Shaping a minibinder for the recombinase RecT

Target, RecT from the Terrabacteria group: MRTDIEHYEHAAQPQVASLGEQMEYARALSASTILPPAFQRQPANVLIAMEEARTLDESPWTIMQEMAIISGKPSFSAKFMRTRVRKAGHLLRESFENGVARCVIIRADDPDFEHVAEWDRKKAEQHGYWGKGHWSKNPELMLRNRALSECVREACYEVMGGVGYTPDEVADFTEPVRPAGVAVSERRHDDRPDWSGILAAMKATGATQQQVLDIASSTLGKEVSTLGGLTQDELDTTASAILAASQDEPSQPVDAEVVDEATGEVQQ

Starting binder, 75 residues: MRYLEDPQSREFRRIIKQLLGKKWTPEVAAAYDAYMEADGDEAKEEEAKRIFRENGVGEFVIHDIKAEARRLRAQ

Backbone model:
Amino acid sequence: MRTDIEHYEHAAQPQVASLGEQMEYARALSASTILPPAFQRQPANVLIAMEEARTLDESPWTIMQEMAIISGKPSFSAKFMRTRVRKAGHLLRESFENGVARCVIIRADDPDFEHVAEWDRKKAEQHGYWGKGHWSKNPELMLRNRALSECVREACYEVMGGVGYTPDEVADFTEPVRPAGVAVSERRHDDRPDWSGILAAMKATGATQQQVLDIASSTLGKEVSTLGGLTQDELDTTASAILAASQDEPSQPVDAEVVDEATGEVQQ
Amino acid sequence: MRYLEDPQSREFRRIIKQLLGKKWTPEVAAAYDAYMEADGDEAKEEEAKRIFRENGVGEFVIHDIKAEARRLRAQ
């Protein structure tokens, strides 16, 4: 006599969703006309914001208001960084005296150690920033933002979910060093990831987020826990691998659970 | 309903309704409104989440509804 055994398939952790579901949501969000321009009709950018929102336990709408995308690179305002550091319970002190911007962070879990970052004109000159762009217009603000963001990256980078730069820093990183009039034959001015290949591959194959991450990890030869850190070449390679894996998927009827005693076993 | 006085909440609701399509039944719509009006009441929130799950609403959508309700309370 067979006992009625119900095996409920338990849902994955509440935060696990297929990339197909995430893409449908990102498309829906990107159609909204109240989003900042960087996200309107840009579902790949919205998907990045959704991943950050989940990591930070914030609304996607909040993240899209606080995130700037400069030359395809995400960044967060200094104000948002301060908020995140304080929300984590760390002590944050900032000062500007005698031309020196200073930031001190003391972690709640390591209260005997001060993380300190300082920025002054000499340091900005050594980096080649002084007197250029935003640095000429508001040098004190630039020094303070640099001290803050450097200190956050050193002391508690995790509070920013992997995005620990201000828009001004990203702008400085992406300014070309080349002479004026250089042709744009290299595609380095737009580093924004294009996720359309991954999204299309997932839609065509039905691959889940975990399957995509597994394929990316095996294909790239490194552990991939999120897609947000991959280069465009890595994303393109992964998309091709997703499609190839689907075409090579074995049609064999090998079920992992079939080692039962009877044919048709199952049992019991 | 007071949460619909917020323009972002109105737009978010419209997007969720559009996303869910056939799953946006009267029962789901009522659960959504109850969640957003719960003002952090855990029992009301859990009841609404049960209704979402019974109607096939995905977990990341439920997560983002929670985040939007939290945003409204912080104002």

The site is largely helical. Binder helix 1 covers a hydrophobic patch formed by target Tyr25, Ala28, Leu29 and Trp61, while helix 4 shares target Tyr25 and reaches the more polar stretch from target Arg54 to Pro60. Every structure and binding outcome here is computed, not measured. Mutations are always in the binder, and each variant is built on and compared with the incumbent, the best design so far.

What do E11Y and E59D do?

Prediction: The variant ranks worse. Glu11 hydrogen-bonds to target Ser32 and rests against target Ile34 and Trp61, whereas Glu59 only grazes target Pro14. A bulky tyrosine may disrupt that bond, but the new complex is too uncertain to tell.

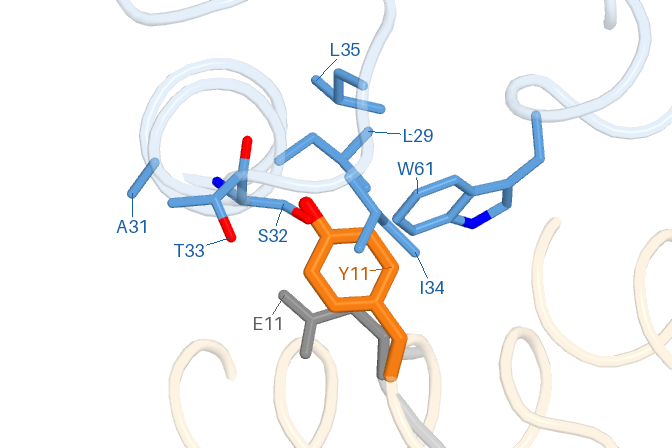
E11Y overlaid on the earlier pose near target Ser32, Ile34 and Trp61, with the old side chain gray, the new orange and the target blue. Each close-up shows one of several predicted models, with close polar atoms joined by dashes; some don't hold up in repeat predictions, and the text doesn't count them.

How do Q8R and L19F fare?

Prediction: They rank better, and both enter the incumbent. In helix 1, Gln8 lies against target Trp61, while the longer Arg8 hydrogen-bonds to target Gln65 instead. Phe19 keeps leucine's contacts with target Glu24 and Tyr25, perhaps offering them a broader surface. Either mutation could supply the gain.

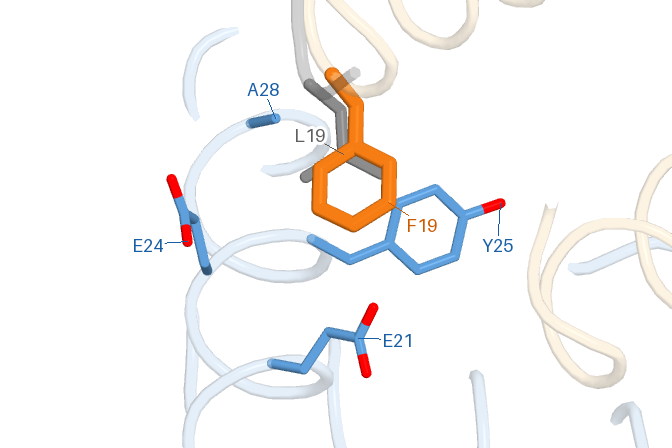
L19F beside target Glu24 and Tyr25.

What about K66Y with E68L?

Prediction: The pair ranks far worse. These helix 4 residues are peripheral, Lys66 brushing target Asp57 and Glu68 skimming target Ser59 and Trp61. Such light contacts do not explain the drop, and the variant cannot be placed reliably.

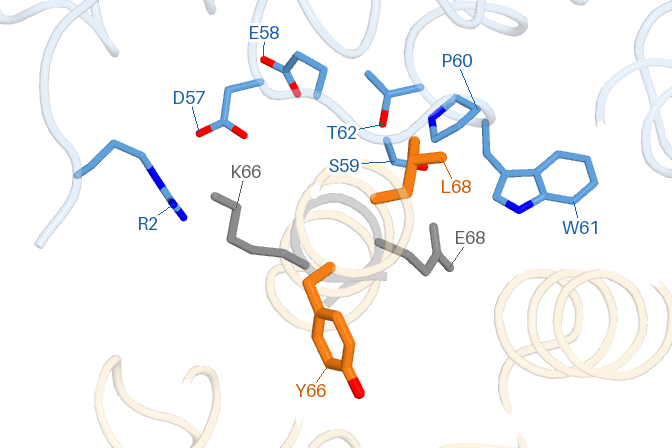
K66Y and E68L overlaid on the earlier pose near target Asp57, Ser59 and Trp61.

What follows from D64E and K66S?

Prediction: They are expected to be deleterious. Asp64 hydrogen-bonds to target Tyr25 and sits against target Pro60. Glutamate keeps the charge but may be too long, and serine may lose Lys66's light touch on target Asp57. The new geometry is unresolved.

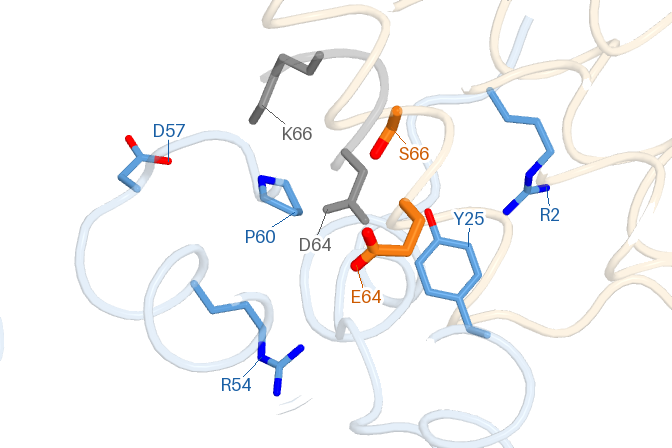
D64E and K66S with target Tyr25, Asp57 and Pro60.

And A67W with E68K?

Prediction: This ranks worse, with no dependable binding arrangement. Little Ala67 fits against target Glu58 and Ser59, where tryptophan may lack room. The charge reversal at binder position 68 could also matter.

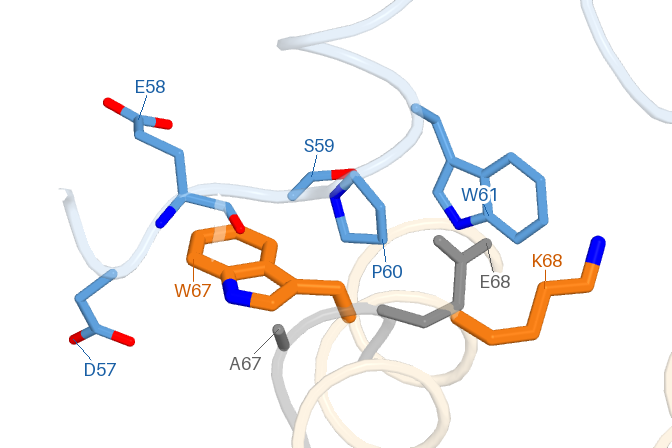
A67W and E68K near target Glu58, Ser59 and Trp61.

How does E11L combine with F60Y?

Prediction: The combination ranks far worse. Leucine cannot make Glu11's hydrogen bond to target Ser32. Phe60 nestles among target Ala17, Glu21, Tyr25 and Arg54, where an added hydroxyl may fit poorly. Without a trustworthy structure, both explanations remain inferences.

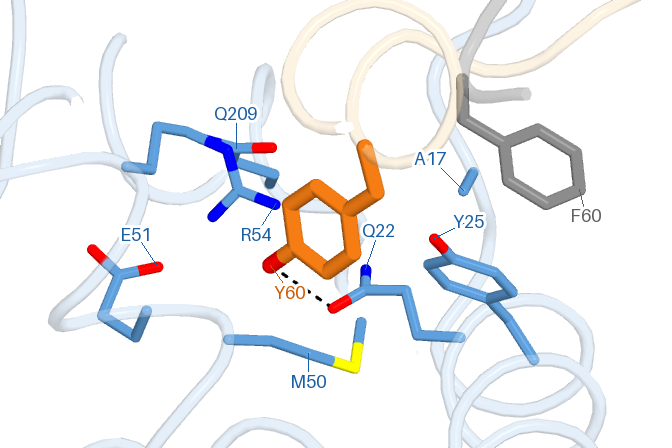
F60Y among target Ala17, Tyr25, Met50 and Arg54.

What happens with E11Q and E59K?

Prediction: The variant ranks worse and its placement is uncertain. Glu59 has no lasting target contact in this incumbent, and glutamine could in principle still bond to target Ser32. Losing negative charge may matter, but the contacts do not settle it.

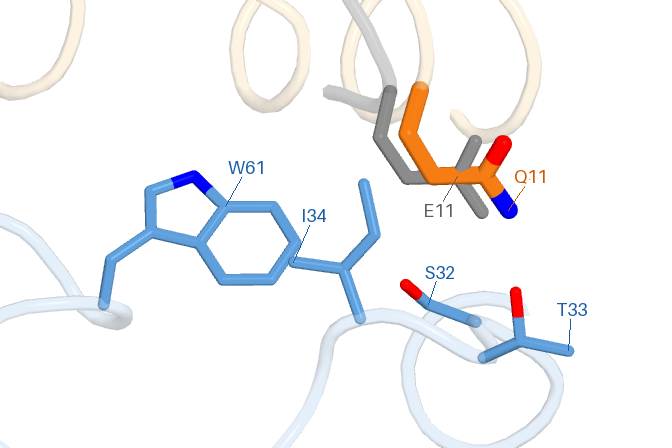
E11Q beside target Ser32, Ile34 and Trp61.

Where do F19M and E42Y lead?

Prediction: They are predicted to be strongly deleterious. Flexible methionine may cover target Glu24 and Tyr25 less well than a flat ring. Glu42, in helix 3, touches target Met1, so its replacement may contribute too. No reliable complex emerges.

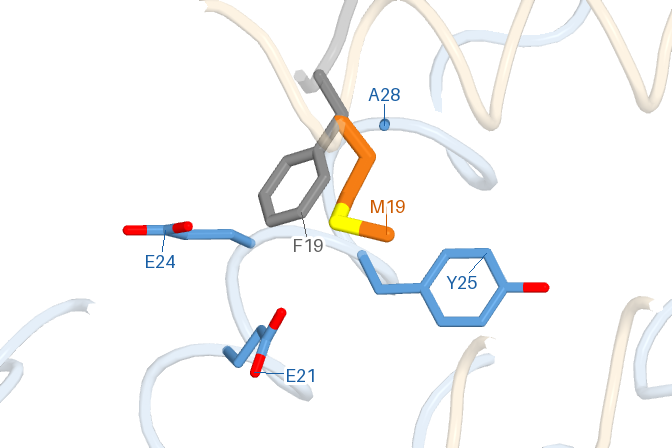
F19M beside target Glu24 and Tyr25.

What of F19V with R70W?

Prediction: This ranks far worse, leaving the binding mode in doubt. Arg70 forms a salt bridge with target Asp57 and hydrogen-bonds to its backbone. Tryptophan lacks the charge for that bridge, while valine probably offers target Glu24 and Tyr25 less surface.

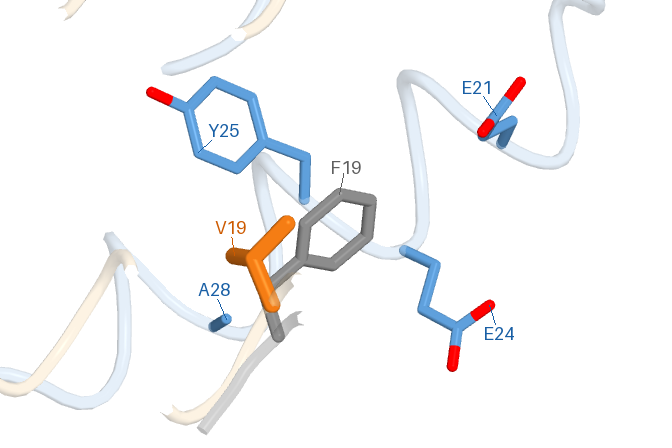
F19V overlaid on the earlier pose near target Glu24 and Tyr25.

How do E42P and D64M compare with the incumbent?

Prediction: They rank far worse. Methionine cannot reproduce Asp64's hydrogen bond to target Tyr25, and proline may distort helix 3 where it meets target Met1. The model is too unsure to confirm either effect.

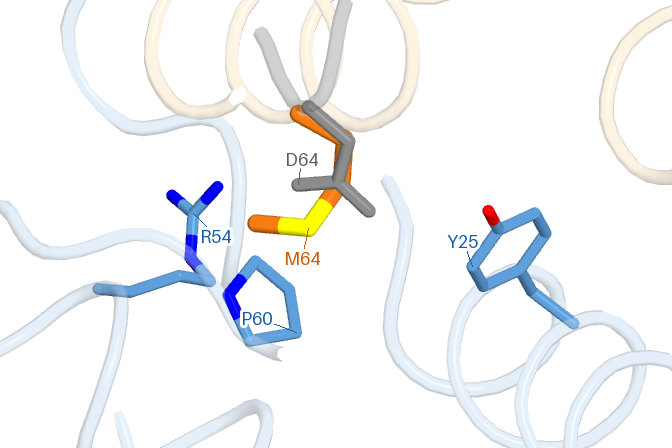
D64M with target Tyr25, Arg54 and Pro60.

What do F19E and D64N bring?

Prediction: A strongly deleterious effect is expected, and the binder finds no clear placement. Glu19 would put a negative charge beside target Glu24 while giving up aromatic packing. Asn64 keeps aspartate's size but may accept the hydrogen bond from target Tyr25 less well.

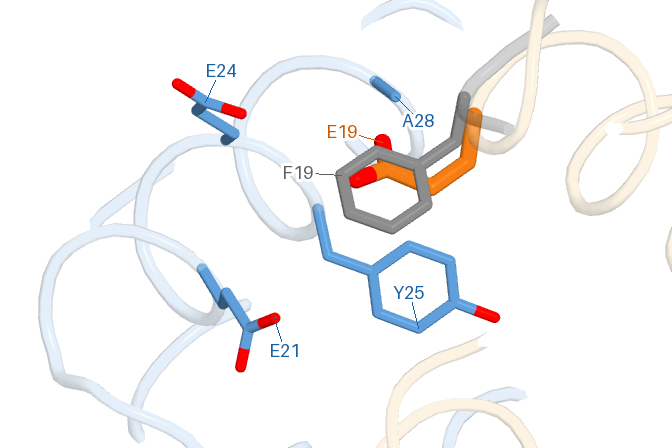
F19E near target Glu21, Glu24 and Tyr25.

What if I15F accompanies H63Q?

Prediction: The variant ranks far worse. Ile15 fits among target Ala28, Leu29 and Trp61, where a ring may be too large. His63 leans on target Arg54 and hydrogen-bonds to target Asp57, and the uncertain structure leaves open whether glutamine can do likewise.

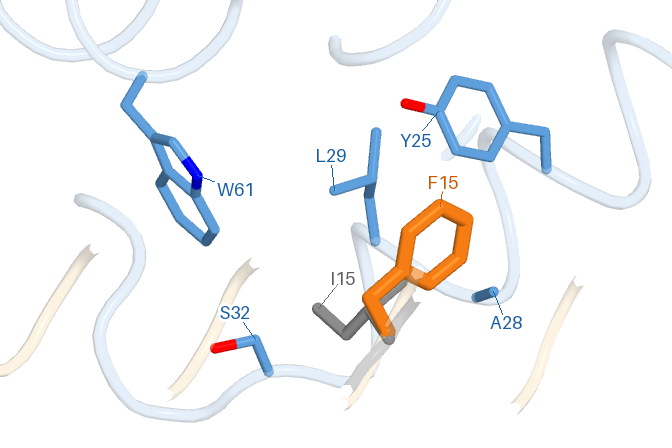
I15F overlaid on the earlier pose near target Ala28, Leu29 and Trp61.

How does F19V fare alongside A67I?

Prediction: It ranks worse. Val19 still touches target Tyr25 but not Glu24, and Ile67 keeps target Ser59 but not Glu58. Elsewhere, Arg8 leaves target Gln65 and Phe60 leaves target Glu21, suggesting that the size changes shift how the binder sits.

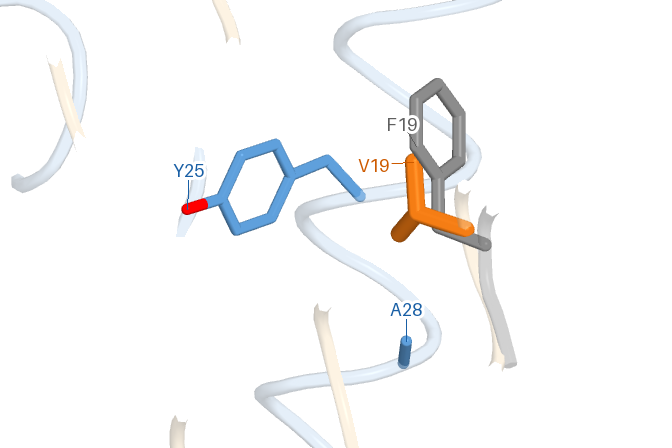
F19V near target Tyr25 and Ala28, with the old binder overlaid on the new pose.

And E11Y with R70K?

Prediction: These are predicted to be deleterious, with no secure geometry. Tyrosine again may disturb the bond to target Ser32. Lysine stays positive but may not engage both the side chain and backbone of target Asp57 as arginine does.

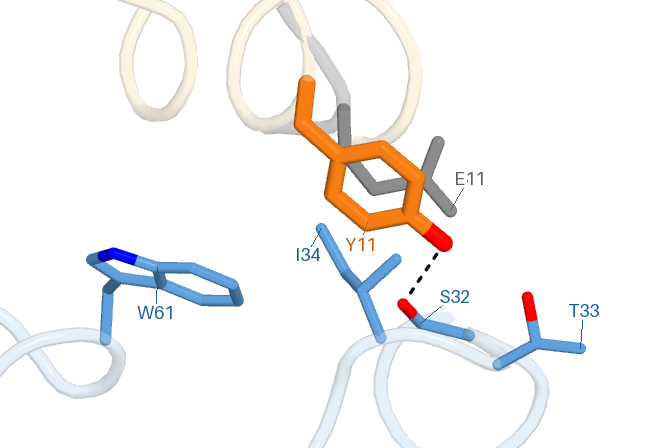
E11Y beside target Ser32, Ile34 and Trp61.

What comes of I15Y and A67S?

Prediction: Together they rank far worse. Tyrosine would bring bulk and a hydroxyl into the hydrophobic patch at target Ala28, Leu29 and Trp61. Serine adds polarity against target Glu58 and Ser59. Crowding is a plausible cause, though the modelled complex is unreliable.

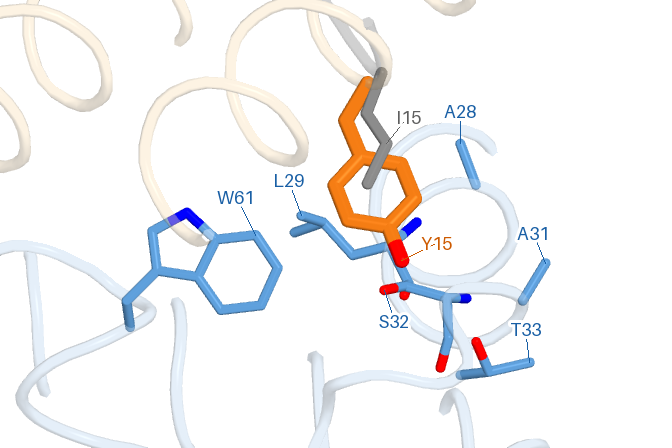
I15Y overlaid on the earlier pose near target Ala28, Leu29 and Trp61.

What is the effect of Y32F and G58F?

Prediction: The variant ranks far better and becomes the incumbent, carrying both mutations. Gly58, in a binder loop, has no lasting target contact, but Phe58 lies across target Gln15, Val16, Ala17 and Glu21. Neighboring Glu59 now rests on target Pro14 and makes a backbone-to-backbone hydrogen bond with target Gln15. Arg8 trades target Gln65 for a hydrogen bond to target Thr62, and Phe60 loses target Glu21. Position 32, in binder helix 2, makes no steady contact before or after. Extending the interface onto the target loop probably explains the gain, although neither mutation is tested alone.

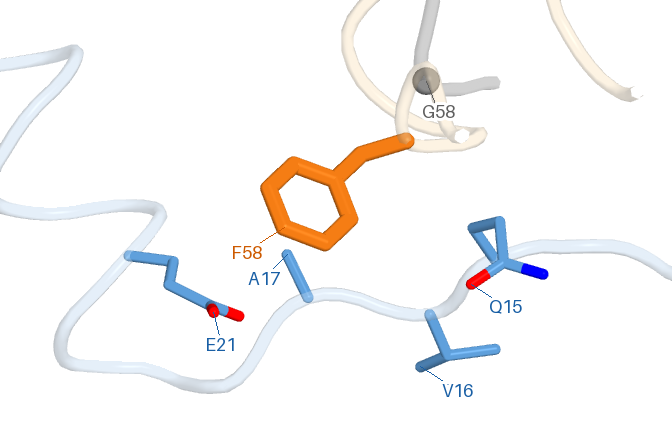
G58F with target Gln15, Val16, Ala17 and Glu21.

What do I15L and R53F change?

Prediction: The pair ranks far worse. Leu15 keeps target Leu29 and Trp61 but loses Ala28, so isoleucine's branching may matter. In helix 3, Arg53 only skims target Ala12 and Gln13, whereas Phe53 settles on target Pro14. Phe58 meanwhile loses target Val16, hinting that the added ring disturbs the loop contact.

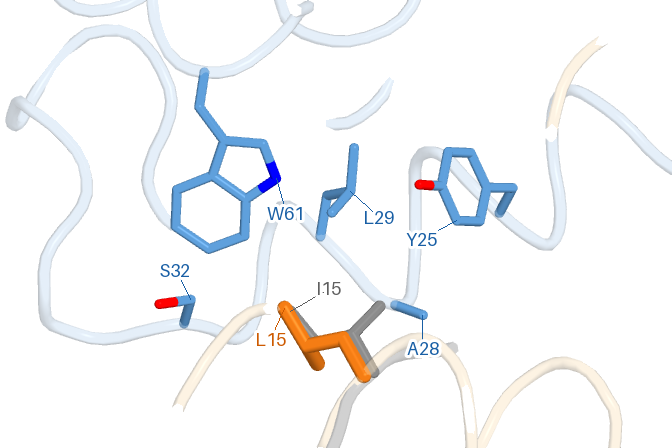
I15L among target Ala28, Leu29 and Trp61.

The best design carries Q8R, L19F, Y32F and G58F, ranks far better than the start and has a confidently predicted interface: MRYLEDPRSREFRRIIKQFLGKKWTPEVAAAFDAYMEADGDEAKEEEAKRIFRENGVFEFVIHDIKAEARRLRAQ

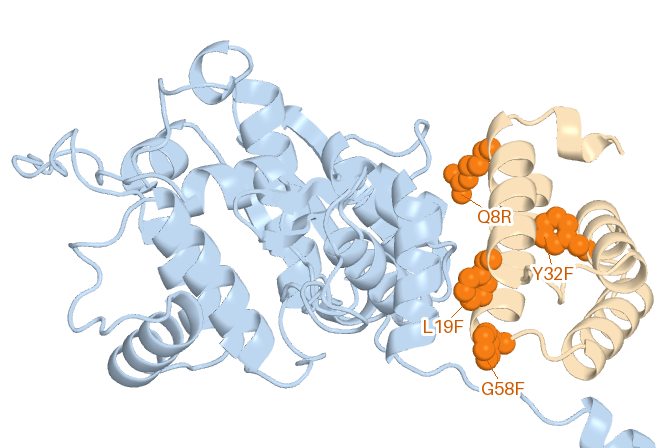
The final complex, with the target pale blue, the binder pale orange and the mutated side chains as orange spheres.

What does this target want from a binder?

The predictions favor a closely fitted hydrophobic center: isoleucine at binder position 15, Phe12 against target Trp61, and Ile16, Phe19 and Phe60 around target Tyr25. They also favor the design that extends this surface with an aromatic ring at binder position 58, over target Gln15 to Ala17.

Around that center, they favor keeping the polar partners: Glu11 for target Ser32, short Asp64 for target Tyr25 and Arg70 for target Asp57. In the best design, Arg8 also bonds to target Thr62 and Glu68 to target Ser59, with small Ala67 alongside.

They argue against rings at binder position 15, smaller or charged residues at 19, bulk at 67, and even conservative replacements at 11, 15, 64 and 70. Because every variant changes two residues, these preferences for single positions remain inferences.